Minibinder substitutions at a strand edge of a thioesterase

An exposed β-strand poses a twofold chemical problem: a binder must pair with its backbone while accommodating the mix of nonpolar and charged side chains around it. The target here is a thioesterase from Pseudomonadota. All structures and binding effects below are inferred by computation, not observed.

Target sequence: MGHMNVMYYINFFDQASCHALSACGYKWTEMGDQNMGFADVKHTVEYKGEQKVGSPIVVESCVTRRGRTSLTLKHRMTNAETGELAATMEVITIHFDLAARKPVPLREDTIELIDSLLVENPED

Starting binder sequence: MKINKAIVNATFDGDGPGPKKSRNIDVFFEEPDPEKAIEKAKELALRVVRKRYPKVKKVEILEVEYQ

Folding the sequences together gives this model.
Amino acid sequence: MGHMNVMYYINFFDQASCHALSACGYKWTEMGDQNMGFADVKHTVEYKGEQKVGSPIVVESCVTRRGRTSLTLKHRMTNAETGELAATMEVITIHFDLAARKPVPLREDTIELIDSLLVENPED
Amino acid sequence: MKINKAIVNATFDGDGPGPKKSRNIDVFFEEPDPEKAIEKAKELALRVVRKRYPKVKKVEILEVEYQ
Repeated sequence: MGHMNVMYYINFFDQASCHALSACGYKWTEMGDQNMGFADVKHTVEYKGEQKVGSPIVVESCVTRRGRTSLTLKHRMTNAETGELAATMEVITIHFDLAARKPVPLREDTIELIDSLLVENPED
Repeated sequence: MKINKAIVNATFDGDGPGPKKSRNIDVFFEEPDPEKAIEKAKELALRVVRKRYPKVKKVEILEVEYQ
């Protein structure tokens, strides 16, 4: 009672994924206008500890792999009050043409931004 | 009870000649005073991120959503 359930964790992680993609140069409004998007193909979540509803939560996001059409994102959720690691999530997501329903290459003009968030050996 | 969300970017100087590195930071918290919410978002982000990345130079508030 009073603890965050799975829906809290997933909601925070989903928001973090959107914001991480924006930091990589893929802003939500621009993708929608261009009928482009990202399609998540795999989520791996590890729940490390219970957190009380209302706790201050920090989610840190980076890129762990850049493919031709794909990104792997890593999210680390921490309770900012206690310092406890609450959960981690790895996301494999595909750059996608929504009209053609096909994967497409990551844009060349976003590679530098993507690589600025790239971490080769992320810690848990 | 009010829930606020801030989107923050933390940037680092690299140790070598490469480009700057960054991390996307999301902060989810409660702060009823709108003026204090911005300061709290930065404080919470720095508290967590500096333990992880001692070289963090700058935490920049990109957006605060007040509810």

In the starting model, binder strand 2 pairs with target Ile57, Val59 and Ser61, while helix 1 lies over target Pro56, Val58 and Ala80. Each step is compared with the parent sequence, the best design up to that point.

Step 1. R52K replaces a helix arginine that forms a salt bridge with target Glu60 and rests against the like-charged Arg76. It would seem that this lowers predicted affinity. Lysine keeps the salt bridge and the nearby like charge but loses the packing, suggesting that arginine's flat guanidinium group offers more than charge.

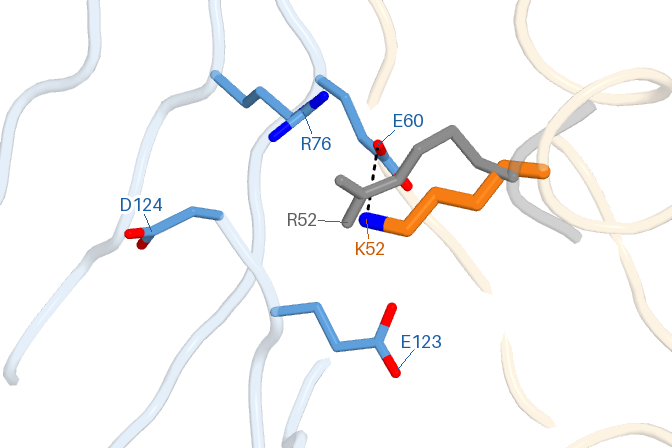
R52K near target Glu60, Arg76, Glu123 and Asp124, with the old side chain gray, the new one orange and target residues blue. Each close-up shows one of several predicted models, with close polar atoms joined by dashes; only those that persist from model to model count as bonds in the text.

Step 2. V49T changes a helix valine with no lasting target contact. The modeled complex suggests essentially unchanged binding. The similarly shaped threonine makes no contact either, and the parent sequence stays.

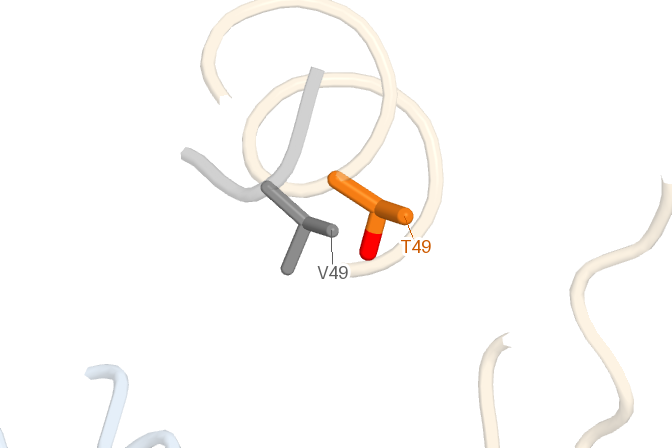
V49T, with no target residue close enough to draw.

Step 3. A45D alters another helix residue without a stable contact. With it in place, the binder is predicted to underperform the parent sequence. Asp45 also makes none, so contacts do not explain the loss; a carboxylate may be poorly solvated near target Val58.

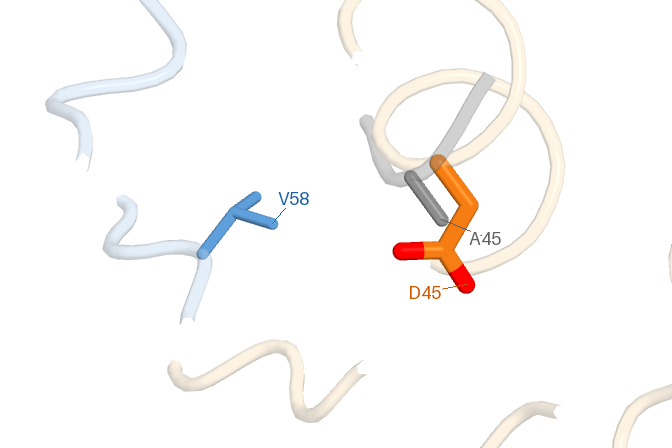
A45D near target Val58.

Step 4. In R23M/F28E/R47H, binder Arg23 grazes the target around Ser61, Phe28 packs against target Phe12, Gln15, Ile57 and Val59, and Arg47 hydrogen-bonds to the target Ala80 backbone. Predicted affinity would seem to fall sharply. No reliable bound arrangement emerges. Putting a charge in the phenyl ring's largely nonpolar site is a plausible cause, though untested alone.

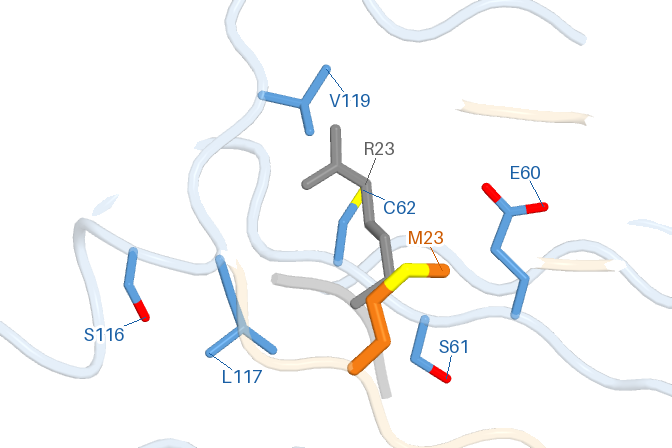
R23M, overlaid on the earlier design's pose, with target Glu60, Ser61, Cys62 and Ser116.

Step 5. I25A shortens a strand 2 residue that only brushes target Val58 and Val59. The modeled complex suggests tighter binding, and this becomes the parent sequence. Ala25 meets target Glu60, and binder Arg52 reaches the target Glu123 backbone, although binder Lys21 loses its contacts. Less bulk may let the binder settle closer to the target strand.

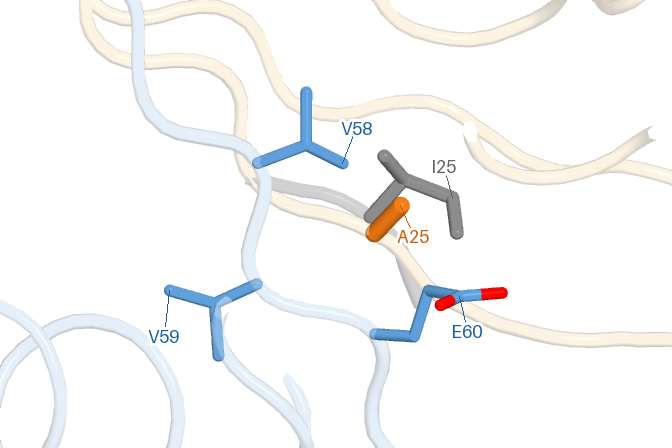
I25A beside target Val58, Val59 and Glu60.

Step 6. In N24I/D26T/E65Y, binder Asn24 and Asp26 pair with the target Ser61 and Val59 backbones, Asp26 also touches target Ala16 and His19, and Glu65 has no steady partner. The binder is predicted to outbind the parent sequence and replaces it. Pairing persists, while Ile24 packs against target Ala23 and Leu117, Thr26 against Ala16, and Tyr65 against His19. Added nonpolar contact and strand-favoring β-branched residues may both help, but the contributions cannot be separated.

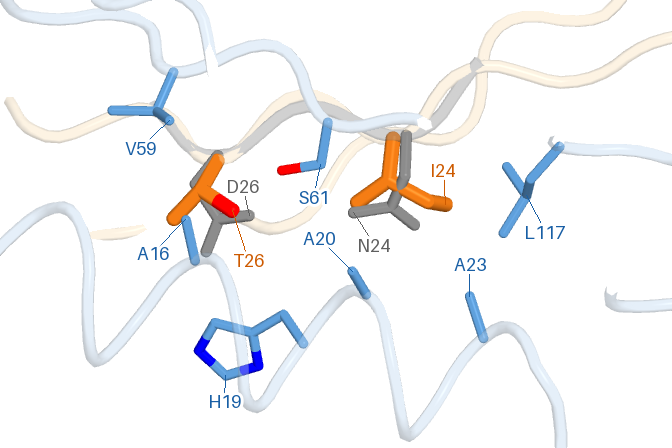
N24I and D26T with target Ala16, His19, Ala23, Val59, Ser61 and Leu117.

Step 7. K20Y/F28V/R52K changes binder Lys20, which skims target Ser116, Phe28 in its site by target Phe12, and Arg52 against target Arg76. Computed affinity would seem to end up far lower. Tyr20 gains target Ser116 and Leu118, and Lys52 shifts to Glu123, but Val28 keeps side-chain contact only with Phe12. The underfilled site probably compounds the cost of R52K seen earlier.

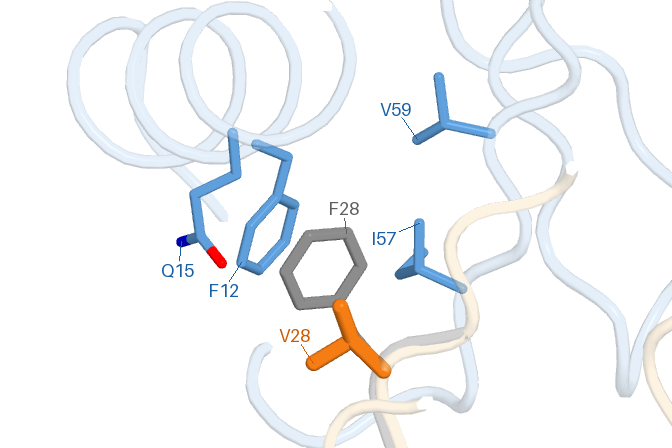
F28V with target Phe12, Gln15, Ile57 and Val59.

Step 8. In A25H/F29H/L44F, binder Ala25 lightly touches the target strand, Phe29 lacks a steady contact, and Leu44 covers target Pro56 and Ala80. The modeled complex suggests looser binding. His25 meets target Val58 and Glu60, His29 meets Pro56, and Phe44 keeps leucine's partners. However, binder Val48 and Val49 leave target Glu60, and Lys51 leaves Gly83, so the added bulk may displace the helix.

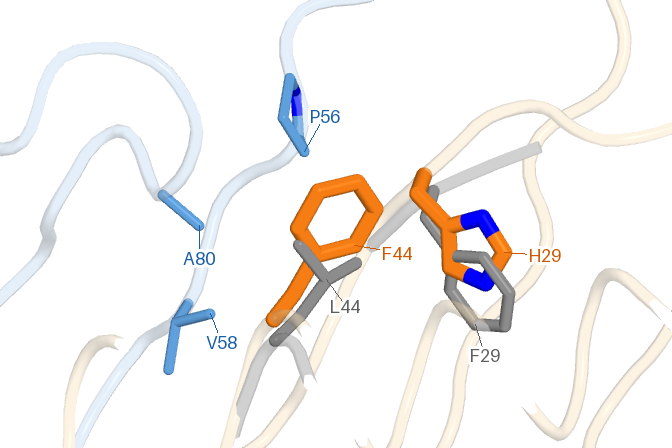
L44F and F29H near target Pro56, Val58 and Ala80.

Step 9. R23T/V27W/Y65L replaces the loosely engaged binder Arg23, Val27 on target Val58, and Tyr65 on target His19. The binder is predicted to fall far short of the parent sequence. Thr23 hydrogen-bonds to the target Ser61 backbone, while Leu65 loses His19. Trp27 spans target Val58 and Ala80 as binder Leu44 and Val48 lose contacts there, suggesting that the indole crowds out the helix.

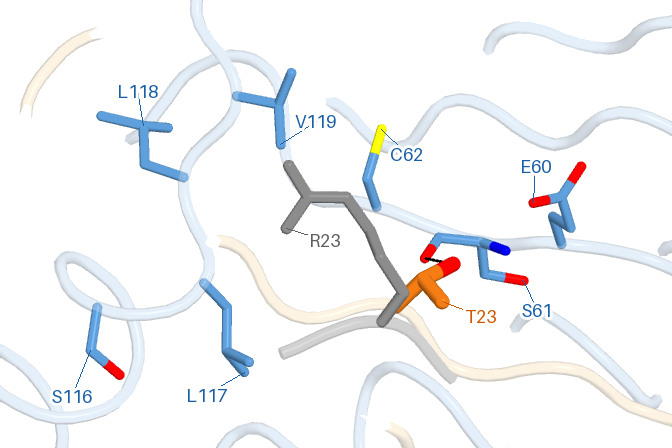
R23T near target Glu60, Ser61, Cys62 and Ser116.

Step 10. In V27L/K51Y/Y53R, binder Val27 rests on target Val58, Lys51 hydrogen-bonds to the target Gly83 backbone, and Tyr53 grazes target Glu60 and Val119. The substitutions would seem to leave predicted affinity much lower. Leu27 retains Val58, but neither Tyr51 nor Arg53 holds a contact. Losing the lysine's bond may loosen the helix end, although no substitution is isolated.

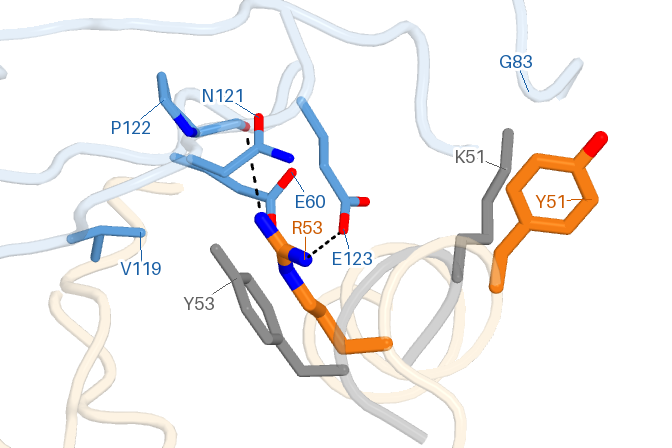
K51Y and Y53R near target Glu60, Gly83, Val119 and Glu123.

Step 11. R23F/A25L/Y53L changes three binder residues that touch only lightly, around target Glu60 and Ser61. The modeled complex suggests weaker binding. Phe23 packs against target Glu60, Cys62 and Val119, Leu25 against Val58 and Glu60, and Leu53 remains marginal, while binder Val49 and Tyr65 lose their partners. Nonpolar bulk around the target's carboxylate may cost more than it returns.

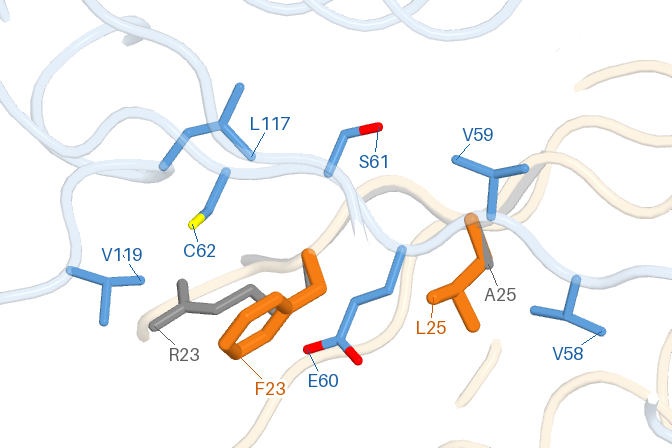
R23F and A25L with target Val58, Glu60, Cys62 and Val119.

Step 12. In K5Q/A25Q/V49N, binder Lys5 hydrogen-bonds to target Gln15 and His19, Ala25 skims the target strand, and Val49 now rests on target Glu60. The binder is expected to underperform the parent sequence. Gln5 preserves both bonds and Gln25 meets target Val58 and Glu60, but Asn49 disengages and binder Ser22 unpairs from target Ser116. Enlarging position 25 may again disturb the fit.

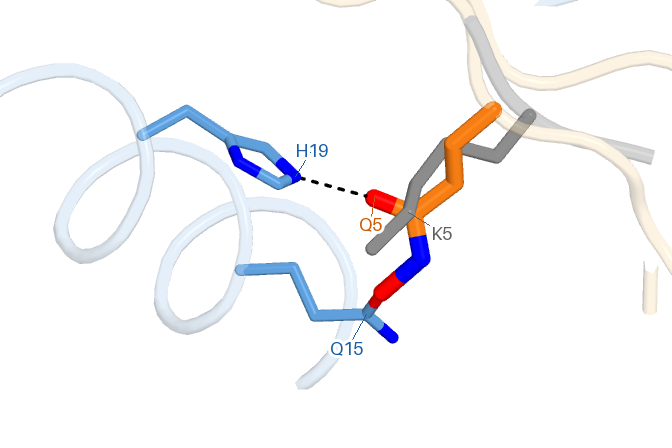
K5Q with target Gln15 and His19.

Step 13. R23I/T26G/R52Y replaces the marginal binder Arg23, Thr26 on target Ala16 and Val59, and Arg52 on target Arg76. Predicted affinity would seem to drop steeply. The model cannot place the binder with confidence. Glycine may destabilize the pairing strand, and losing Arg52 may add to the damage.

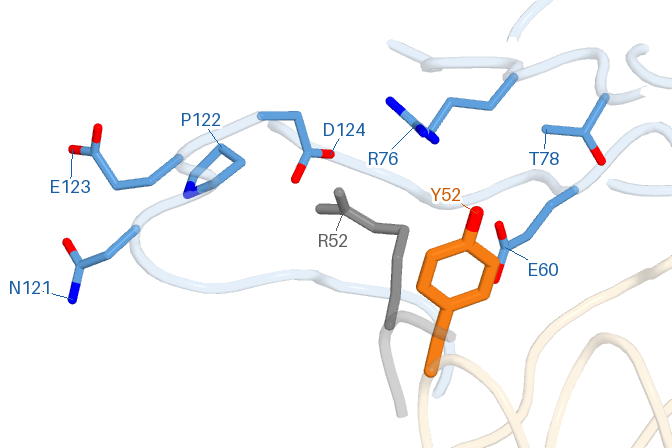
R52Y near target Glu60, Arg76, Thr78 and Glu123.

Step 14. In S22L/F28S/Y65Q, binder Ser22 pairs with the target Ser116 backbone, Phe28 fills the site by target Phe12, and Tyr65 covers target His19. The modeled complex suggests looser binding. Backbone pairing survives, but Ser28 packs only against Phe12 and Gln65 loses His19. Removing both aromatic surfaces is the likeliest reason.

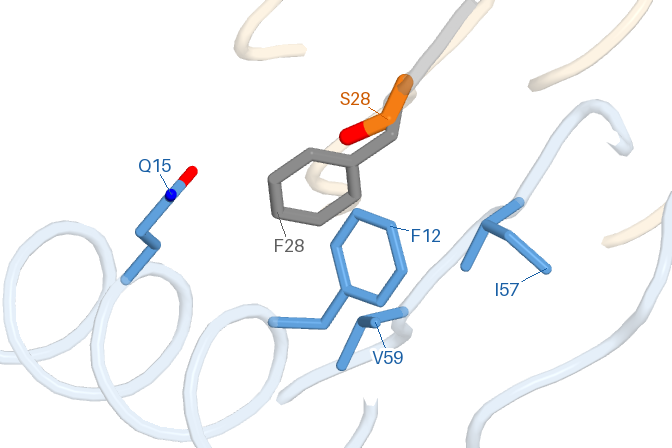
F28S with target Phe12, Gln15, Ile57 and Val59.

Step 15. R23T/T26M/F29Y changes the lightly touching binder Arg23, Thr26 on target Ala16 and Val59, and the unengaged Phe29. The binder is predicted to roughly match the parent sequence, which is retained. Thr23 bonds to the target Ser61 backbone, and Tyr29 brushes Pro56. Met26 spreads over target Phe12, Gln15, Ala16, His19 and Val59, but binder Phe28 gives up Gln15 and its packing on Ile57, so the two may compete for space.

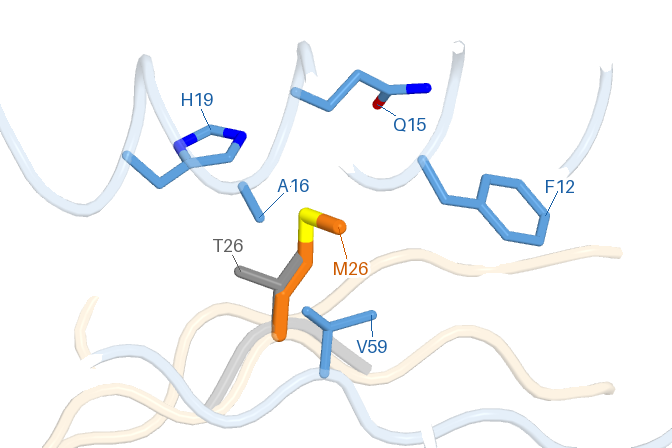
T26M with target Phe12, Gln15, Ala16, His19 and Val59.

Step 16. P34D replaces a helix proline that holds no target contact. It would seem to leave computed affinity about where it was. Asp34 is likewise away from the interface and is not kept.

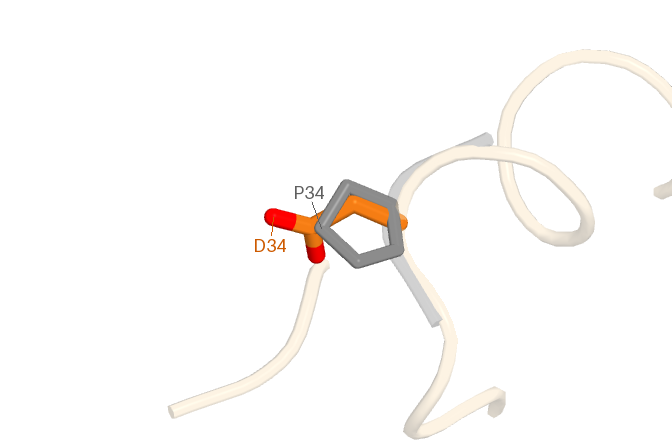
P34D, with no target residue near enough to show.

Step 17. In P19I/K40L/R47K, binder Pro19 and Lys40 have no steady target partners, while Arg47 hydrogen-bonds to the target Ala80 backbone. The modeled complex suggests tighter binding, and all three are kept. Lys47 makes the same bond, and Ile19 and Leu40 stay unengaged. Contacts do not explain the gain, which might arise within the binder's own fold.

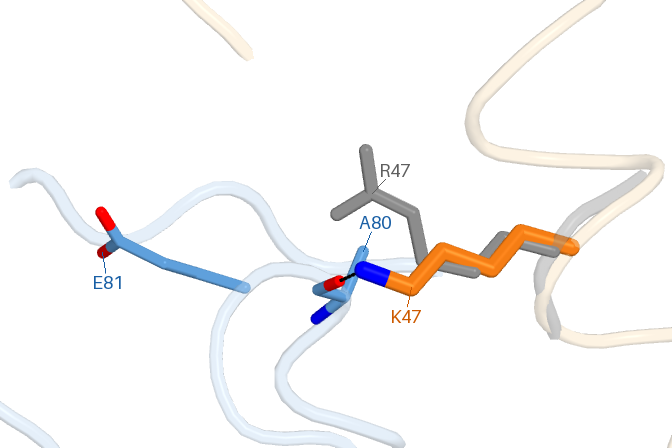
R47K near target Ala80 and Glu81.

The best design carries P19I/N24I/I25A/D26T/K40L/R47K/E65Y. Its interface is modeled with confidence, and it is predicted to bind far better than the starting design.

Final binder sequence: MKINKAIVNATFDGDGPGIKKSRIATVFFEEPDPEKAIELAKELALKVVRKRYPKVKKVEILEVYYQ

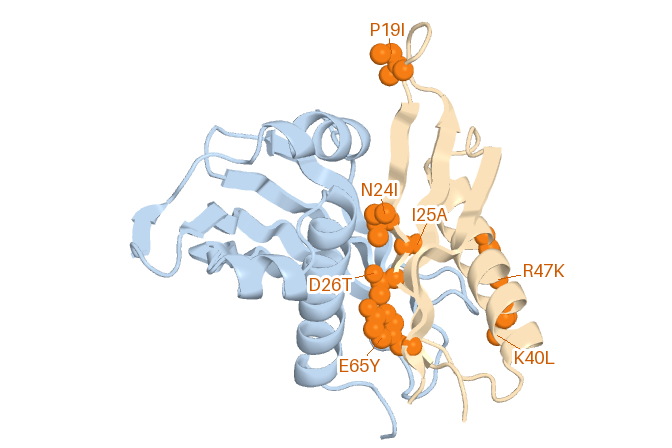
The final complex, with the target pale blue, the binder pale orange and side chains that differ from the start as orange spheres.

The predictions favor a binder whose strand pairs with target Ile57, Val59, Ser61 and Ser116. On the face toward the target's helices, they favor binder Ile24 against Ala23 and Leu117, threonine (or possibly methionine) at 26 over Ala16, and an aromatic ring at 28 beside Phe12, with binder Lys5 and Tyr65 attending target His19. On the other face, compact Ala25 and Val27 appear to leave room for binder Leu44, Val48 and Val49 to cover target Pro56, Val58, Glu60 and Ala80. Binder Lys47 and Lys51 supply hydrogen bonds to the target Ala80 and Gly83 backbones, and arginine is preferred at 52, against target Arg76.

The predictions disfavor aspartate at binder position 45 and lysine at 52. With less certainty, because these substitutions come only in combinations, they also disfavor larger residues at 25 and 27, glycine at 26, and small or charged residues at 28.